Scientist: The target is YtxJ, a bacillithiol system redox-active protein from Flavobacteriaceae: MAFFNSIFGSKDSIPKENFPWVSLNQTEQVNQLTQESKTRYVLIFKHSTRCGISRFSLQNFESDFTPDPSKVSLYFLDILNHRAISNEIASRFDVVHQSPQVLLIKDSNVIYTESHGHISTQEIQNLIQEH

The starting binder is a nanobody: QVQLQESGGGLVQPGGSLRLSCAASGSTGRFYRMGWYRQDPGKGRELVALIFNGDRTLYAGSVKGRFTISRDNAKNTVYLEMSSLKPEDTAVYYCNARQRASSGGSEQFWGQGTQVTVSS

Co-folded model of the target and the binder:
Amino acid sequence: MAFFNSIFGSKDSIPKENFPWVSLNQTEQVNQLTQESKTRYVLIFKHSTRCGISRFSLQNFESDFTPDPSKVSLYFLDILNHRAISNEIASRFDVVHQSPQVLLIKDSNVIYTESHGHISTQEIQNLIQEH
Amino acid sequence: QVQLQESGGGLVQPGGSLRLSCAASGSTGRFYRMGWYRQDPGKGRELVALIFNGDRTLYAGSVKGRFTISRDNAKNTVYLEMSSLKPEDTAVYYCNARQRASSGGSEQFWGQGTQVTVSS
């Protein structure tokens, strides 16, 4: 069960108010999201469910980011349960494994990456807007 | 220690053209993103153009179609070709580069800026 479903499950109307995360929980999804990045932005949010800093960072991102499904796909990775996928992403995109960490990908390339308190939701939104 | 040095600014009449250059030195790795920002007095820096790995580019709406960003990886240099210049393009233009940090995340570098003035 995804961590976010559990949190929003304790609140009313959770399915309609769920942030549009796609759970990144199978290795073949890394090839799929890489291909997807050729036609739209792909964001990967690496999260540790046991870390308060990671939880705070995720909550800030969710509060400040306005998702547009026509422009960006949002992938959520629970690194405690999916270490192998996290390692594949680090190898594929040449980004040192960290958590919390964001990768923004377009045309199979990283266009933004930051970790911990340096993650800037505003910078990410600016890059996606192309204006 | 990475240093970015801009050149090519100056005074030009409306409708004119300029080419800005930014040479990077002291880098031990490749930047995943380079670009240009500009700043009027009393305002924040605004994005002008970015170039990424794979030579993907991104432009601010106000310059799209008039400005072209490019780079020469062998010289570690990024260029901004500016055409059809308008008085509102008057600003200090800053080079910016980002590279991956060995500890995760990114390192960001700025040049000292070059003045572009568009005036009759």
């Amino acid at each position: 069960m995804a961590f976010f479903n559990s949190i929003f499950g304790s609140k009313d109307s959770i399915p309609k108010e769920n942030f549009p995360w796609v759970s990144l929980n199978q290795t073949e999804q890394v090839n799929q999201l890489t291909q997807e990045s050729k036609t739209r932005y792909v964001l990967i949010f690496k999260h540790s469910t046991r870390c308060g800093i990671s939880r705070f960072s995720l909550q800030n991102f969710e509060s400040d980011f306005t998702p547009d499904p026509s422009k960006v796909s949002l992938y959520f990775l629970d690194i405690l349960n999916h270490r192998a996928i996290s390692n594949e992403i680090a190898s594929r995109f040449d980004v040192v494994h960290q958590s919390p960490q964001v990768l923004l990908i377009k045309d199979s390339n990283v266009i933004y990456t930051e970790s911990h308190g340096h993650i800037s939701t505003q910078e990410i939104q600016n890059l996606i807007q192309e204006h | 220690q990475v240093q970015l040095q801009e050149s090519g600014g100056g005074l030009v009449q409306p409708g004119g053209s300029l080419r800005l250059s930014c040479a990077a030195s002291g880098s031990t790795g490749r930047f995943y993103r380079m670009g240009w920002y500009r700043q009027d007095p009393g305002k924040g820096r605004e994005l002008v153009a970015l170039i990424f790995n794979g030579d993907r580019t991104l432009y601010a709406g106000s310059v799209k179609g008039r400005f072209t960003i490019s780079r020469d990886n062998a010289k570690n240099t990024v260029y901004l070709e500016m055409s059809s210049l308008k008085p509102e393009d008057t600003a200090v233009y800053y080079c910016n580069a980002r590279q991956r940090a060995s500890s995760g995340g990114s390192e960001q570098f700025w040049g000292q800026g070059t003045q572009v003035t568009v005036s009759s």

How does it sit?

Colleague: All structures and binding outcomes here are computed, not measured, and numbering runs sequentially along each chain. In CDR1, Y32 lies against target strand residues I111, Y112 and T113, while R33 pairs with E123 on a target helix. In CDR2, F52 meets target I111, N53 bonds to N109, R56 sits by K106 and D107, and L58 touches L127 and E130. In CDR3, R98 pairs with target E114, while R100 and S103 reach a target loop around D94 and Q98.

Scientist: I'm deciding whether to order S102→R. Does it bind better or worse than the start?

Colleague: Worse, by prediction. This CDR3 serine only grazes target V96, and with arginine there is no reliable pose to explain the drop.

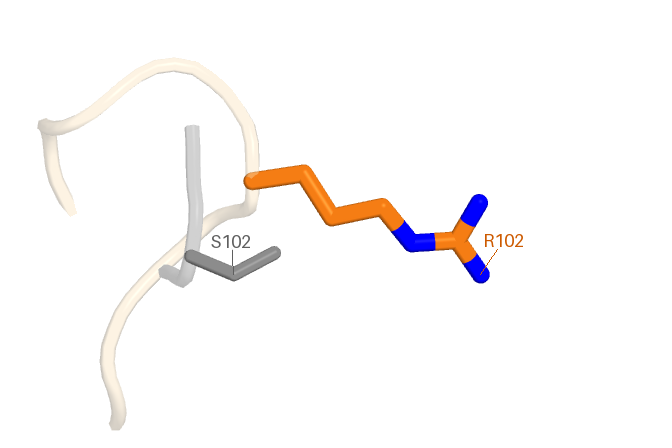
S102→R, with the old side chain gray and the new orange; target residues, blue in these close-ups, are too distant to be drawn. In every panel, a dashed line is a polar contact in that particular model; the text follows the consensus of the predictions, so the two can differ.

Scientist: Gain, loss or no change from R56→F/S103→W?

Colleague: A predicted gain, making this the current lead. R56 bonds to target Y41 and D107 but puts positive charge beside K106. Phenylalanine plausibly relieves that repulsion, packing against K106, D107, N109 and I111. W103 keeps the backbone bond to target Q98 and adds contact with H118. Binder G104 and S106 gain hydrogen bonds, though Y32 loses its packing. Neither change can take sole credit.

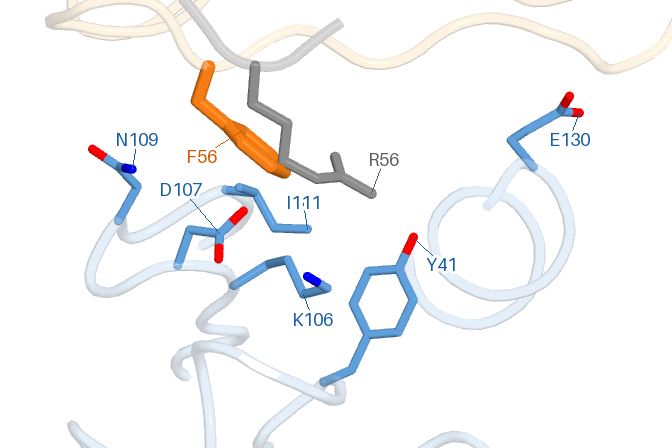
R56→F with target Y41, K106, D107, N109 and I111.

Scientist: Should F52→R/Y59→M go into affinity maturation?

Colleague: No, it is predicted to undermine binding badly, leaving no dependable pose. Y59 has no steady contact, so I suspect position 52, where a charge replaces a ring resting on the target's hydrophobic I111.

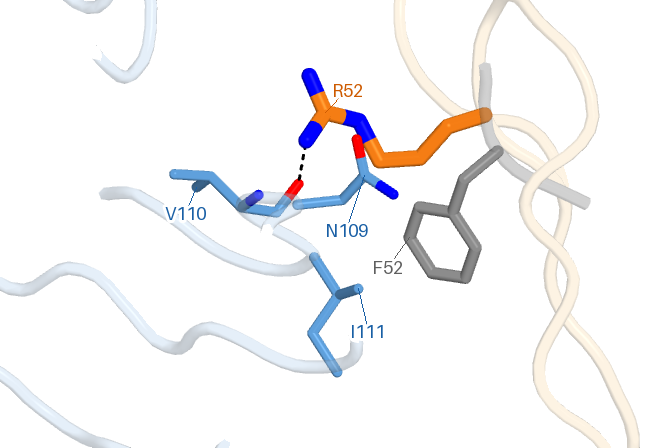
F52→R with target N109, V110 and I111.

Scientist: Does G104→W bind better or worse than the current lead?

Colleague: Worse; modelled binding drops. The glycine's backbone bonds to target Q101 and S115 give way to one with H118, and neighboring W103 loses its contacts. This stretch of CDR3 may need glycine's flexibility.

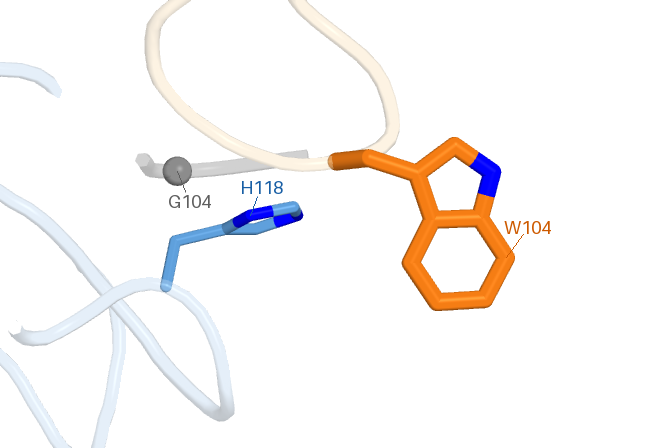
G104→W with target H118, the old binder laid onto the new pose.

Scientist: Gain or loss from R33→K/G105→D?

Colleague: A large predicted loss, with no trustworthy pose. R33 bonds to the target's I111 backbone and pairs with E123. Lysine keeps that charge, while aspartate at 105 could bring a negative charge near target E114. Repulsion is plausible, but either change could be responsible.

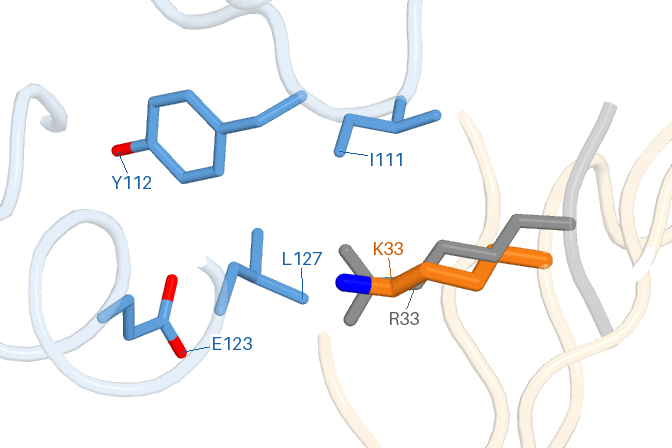
R33→K with target I111, Y112, E123 and L127.

Scientist: Should R100→L go into maturation?

Colleague: Yes, it is expected to boost binding and becomes the current lead. Arginine bonds to the target backbone at F93 and D94, whereas leucine just brushes D94 and T113. The contacts don't explain the gain, though a nonpolar side chain may suit the nearby target valines.

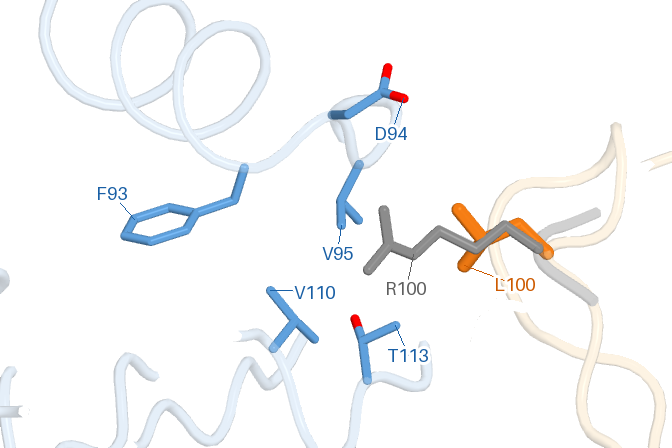
R100→L with target F93, D94, V95, V110 and T113.

Scientist: Would R30→F/S106→P bind better or worse?

Colleague: Far worse in the prediction, with no settled pose. R30 has no steady contact here, but S106 bonds to target E114 through both backbone and side chain. Proline lacks a hydroxyl and a backbone NH, which could account for some of the damage.

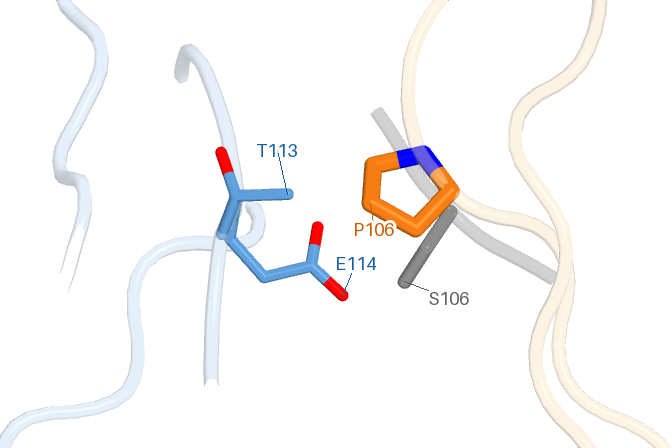
S106→P with target T113 and E114.

Scientist: What about R33→L/R98→W: gain, loss or no change?

Colleague: A heavy computed loss, and the pose becomes uncertain. Both arginines pair with target E123, and R98 also reaches E114. Two hydrophobic replacements probably leave that acidic patch without a partner.

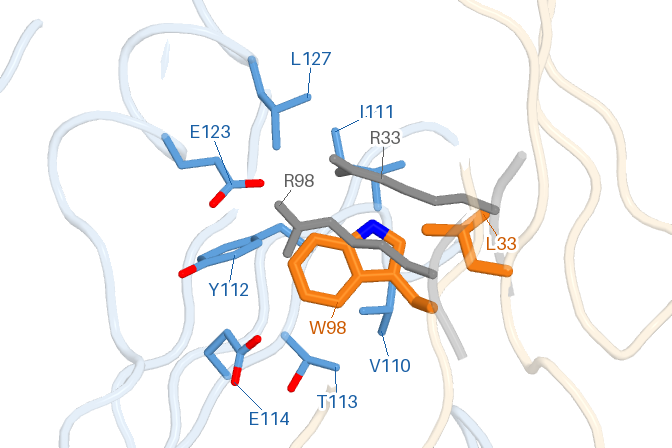
R98→W and R33→L with target I111, Y112, E114 and E123.

Scientist: Does F31→I/A101→L/S102→R belong in maturation?

Colleague: Yes, predicted binding improves, so this is the current lead. Positions 31 and 101 make no steady contact before or after, and R102 only skims target V96. R30 gains a bond to the target's D94 backbone, while CDR3 loses several contacts. The effect may be indirect: S102→R alone fares worse in the starting design, so context appears to matter.

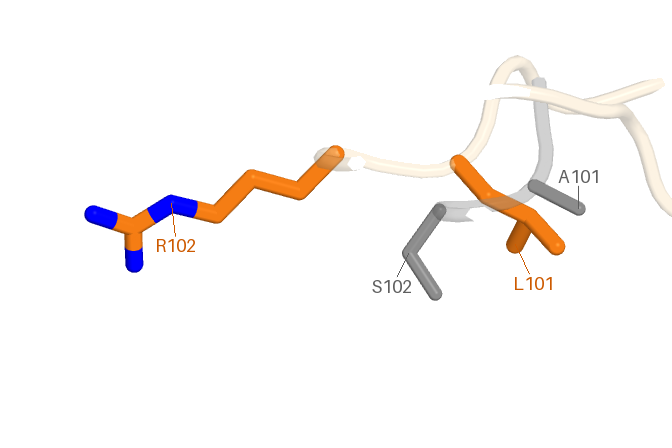
S102→R and A101→L, with no target residue close enough to draw.

Scientist: If I order F52→H/N53→W, should I expect better or worse binding?

Colleague: Expect much worse; no convincing pose emerges. Histidine is more polar than the phenylalanine on target I111, and tryptophan may crowd target N109, which N53 lightly touches. The two effects can't be separated.

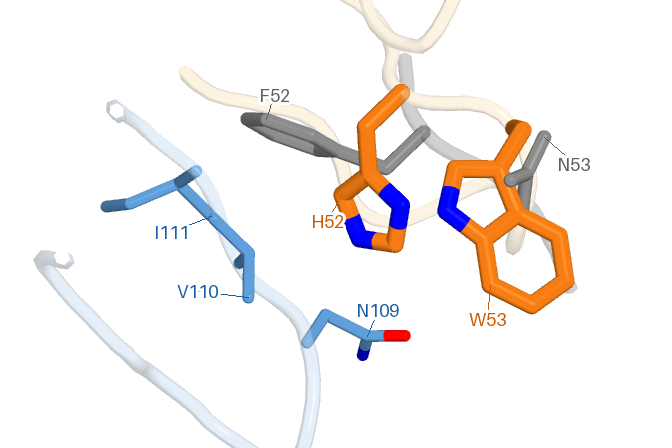
F52→H and N53→W with target N109, V110 and I111.

Scientist: Gain or loss from R30→Y?

Colleague: A large modelled loss. In the current lead, R30 forms a salt bridge and a hydrogen bond with target D94. Tyrosine holds no steady contact, and Y32 also comes off target V110. That suggests the charge pair helps anchor CDR1.

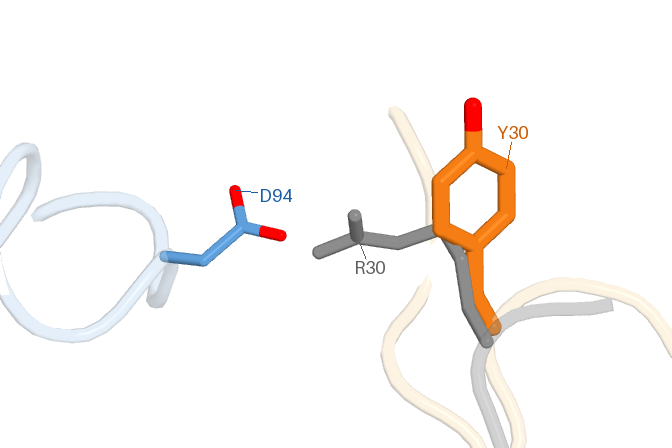
R30→Y with target D94.

Scientist: Should Y32→I go into maturation?

Colleague: No, the prediction is far weaker binding, without a reliable pose. Y32 lies against target V110 and T113 and bonds to the T113 backbone. Isoleucine is hydrophobic but probably lacks the reach and flat surface to cover that strand.

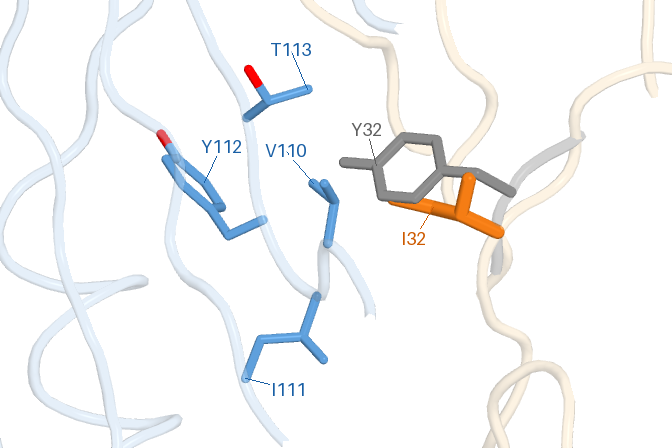
Y32→I with target V110, I111, Y112 and T113.

Scientist: Is R33→G/G54→L a better or worse binder?

Colleague: Better, by prediction, and it becomes the current lead. Glycine gives up R33's bonds to target I111 and E123, and position 54 makes no steady contact either way. Meanwhile Y32 gains packing on target I111, F52 on N109, and S106 bonds to the T113 backbone. R98 loses E114 but keeps E123. The loops may settle differently, though neither change is isolated. R33's salt bridge appears dispensable here.

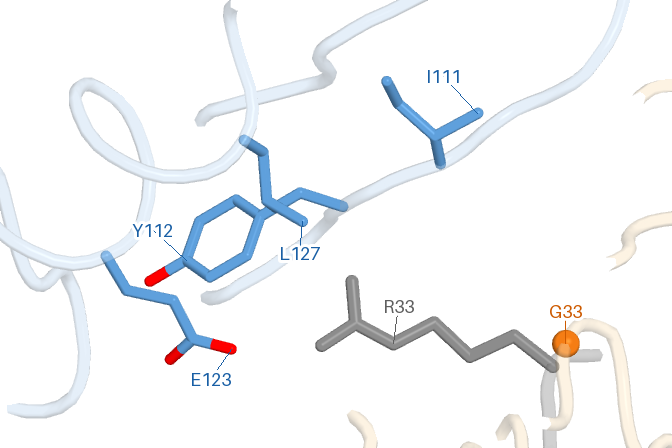
R33→G with target I111, Y112, E123 and L127.

Scientist: Gain, loss or no change from F52→L/Y59→F/L100→I?

Colleague: A steep predicted loss, with no clear pose. F52 covers target N109 and I111, Y59 grazes Q129, and L100 now rests on V95. All three replacements are conservative, so shape may matter as much as hydrophobicity, but I can't single one out.

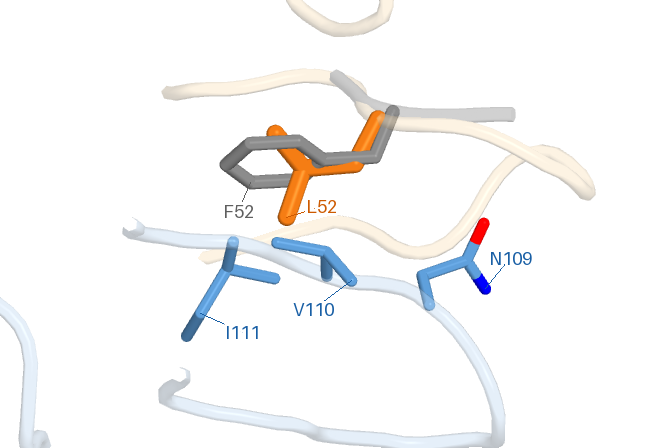
F52→L with target N109, V110 and I111, the variant laid onto the earlier design's pose.

Scientist: Is Y32→V one for maturation?

Colleague: No, it sharply undermines modelled binding. Tyrosine packs against target V110 and I111, whereas valine hardly reaches V110. L100 also leaves target V95, and a new bond from binder K64 to target E130 doesn't compensate. As with isoleucine, a short branched side chain seems a poor substitute for the ring.

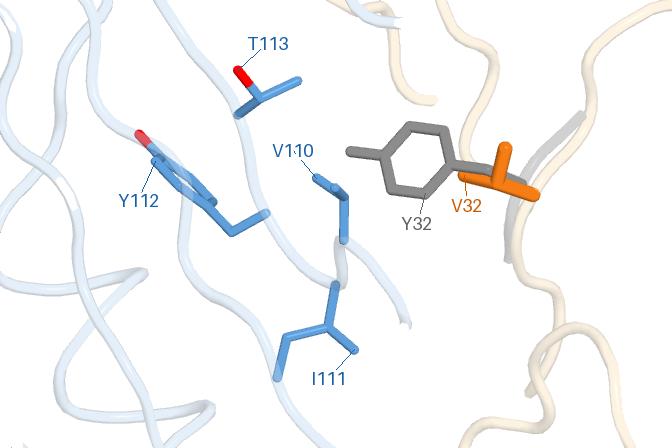
Y32→V with target V110, I111, Y112 and T113.

Scientist: Does F56→M/Y59→D/S106→V bind better or worse?

Colleague: Predicted binding is far worse. Methionine keeps contact with target K106, D107 and I111, but both it and F52 lose N109. Position 59 still just brushes target Q129. Valine at 106 touches target T113 but loses serine's hydrogen bonds to T113 and E114. Lost packing and lost bonds may both contribute.

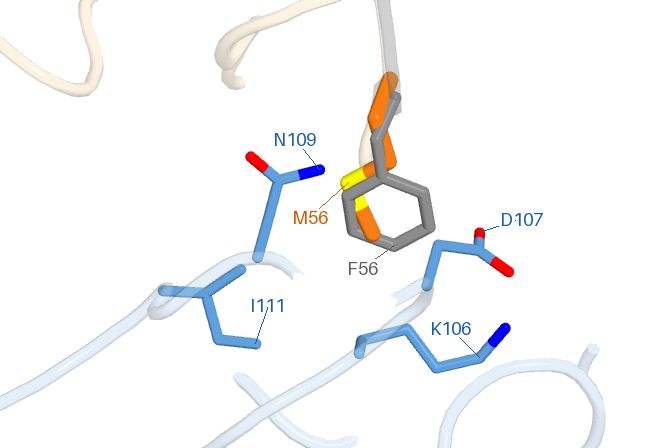
F56→M with target K106, D107, N109 and I111.

Scientist: Gain or loss from R98→Y/W103→I?

Colleague: A large computed loss. Tyrosine trades the salt bridge with target E123 for a glancing contact. Position 103 only skims target V96 and Q98 with either side chain, so the missing charge is the likelier cause.

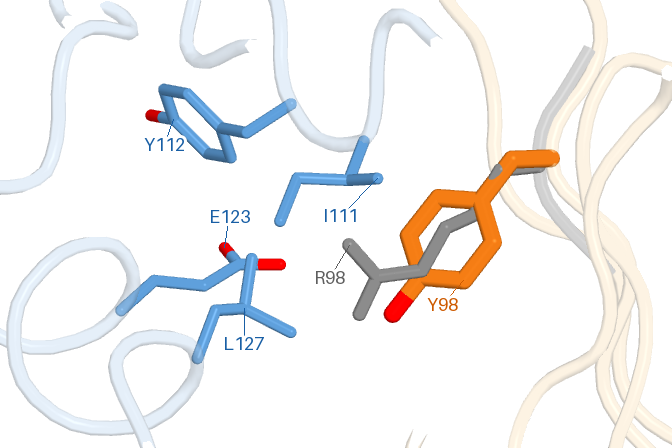
R98→Y with target I111, Y112, E123 and L127.

Scientist: Should R98→F go into maturation?

Colleague: No, predicted binding falls steeply and no credible pose remains. Phenylalanine cannot pair with target E123. This single change isolates position 98 and agrees with the tryptophan and tyrosine trials: a ring seems unable to replace that arginine.

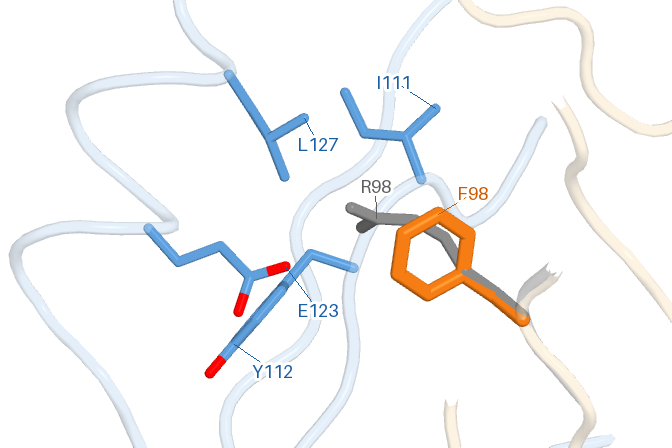
R98→F with target I111, Y112, E123 and L127, the variant laid onto the earlier design's pose.

Scientist: Which design comes out best overall?

Colleague: The one carrying F31→I/R33→G/G54→L/R56→F/R100→L/A101→L/S102→R/S103→W. It is predicted to bind far better than the start, with a confidently modelled interface.

Its sequence is: QVQLQESGGGLVQPGGSLRLSCAASGSTGRIYGMGWYRQDPGKGRELVALIFNLDFTLYAGSVKGRFTISRDNAKNTVYLEMSSLKPEDTAVYYCNARQLLRWGGSEQFWGQGTQVTVSS

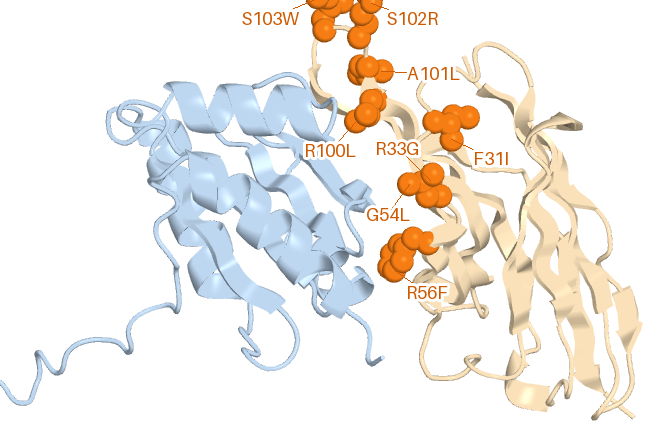
The final complex, target pale blue and binder pale orange, with side chains that differ from the start as orange spheres.

Scientist: So what does this target want from a binder?

Colleague: The predictions favor aromatic binder residues over the target's N109 to I111 strand: tyrosine at 32 and phenylalanine at 52 and 56. They favor arginines at 30 and 98, facing target D94 and E123, with the clearest evidence coming from single changes at 30, 32 and 98. In CDR3, they favor leucine at 100 beside target V95, glycine at 104, and a small hydrogen-bonding residue at 106, such as serine, for target T113 and E114. Binder L47 and L58 add packing around target Q129, though neither is varied.

They argue against shrinking Y32, putting rings in place of those two arginines, or adding bulk at 104. Replacing F52 or S106, or placing positive charge beside target K106, also looks unfavorable, though that evidence comes only from combined changes.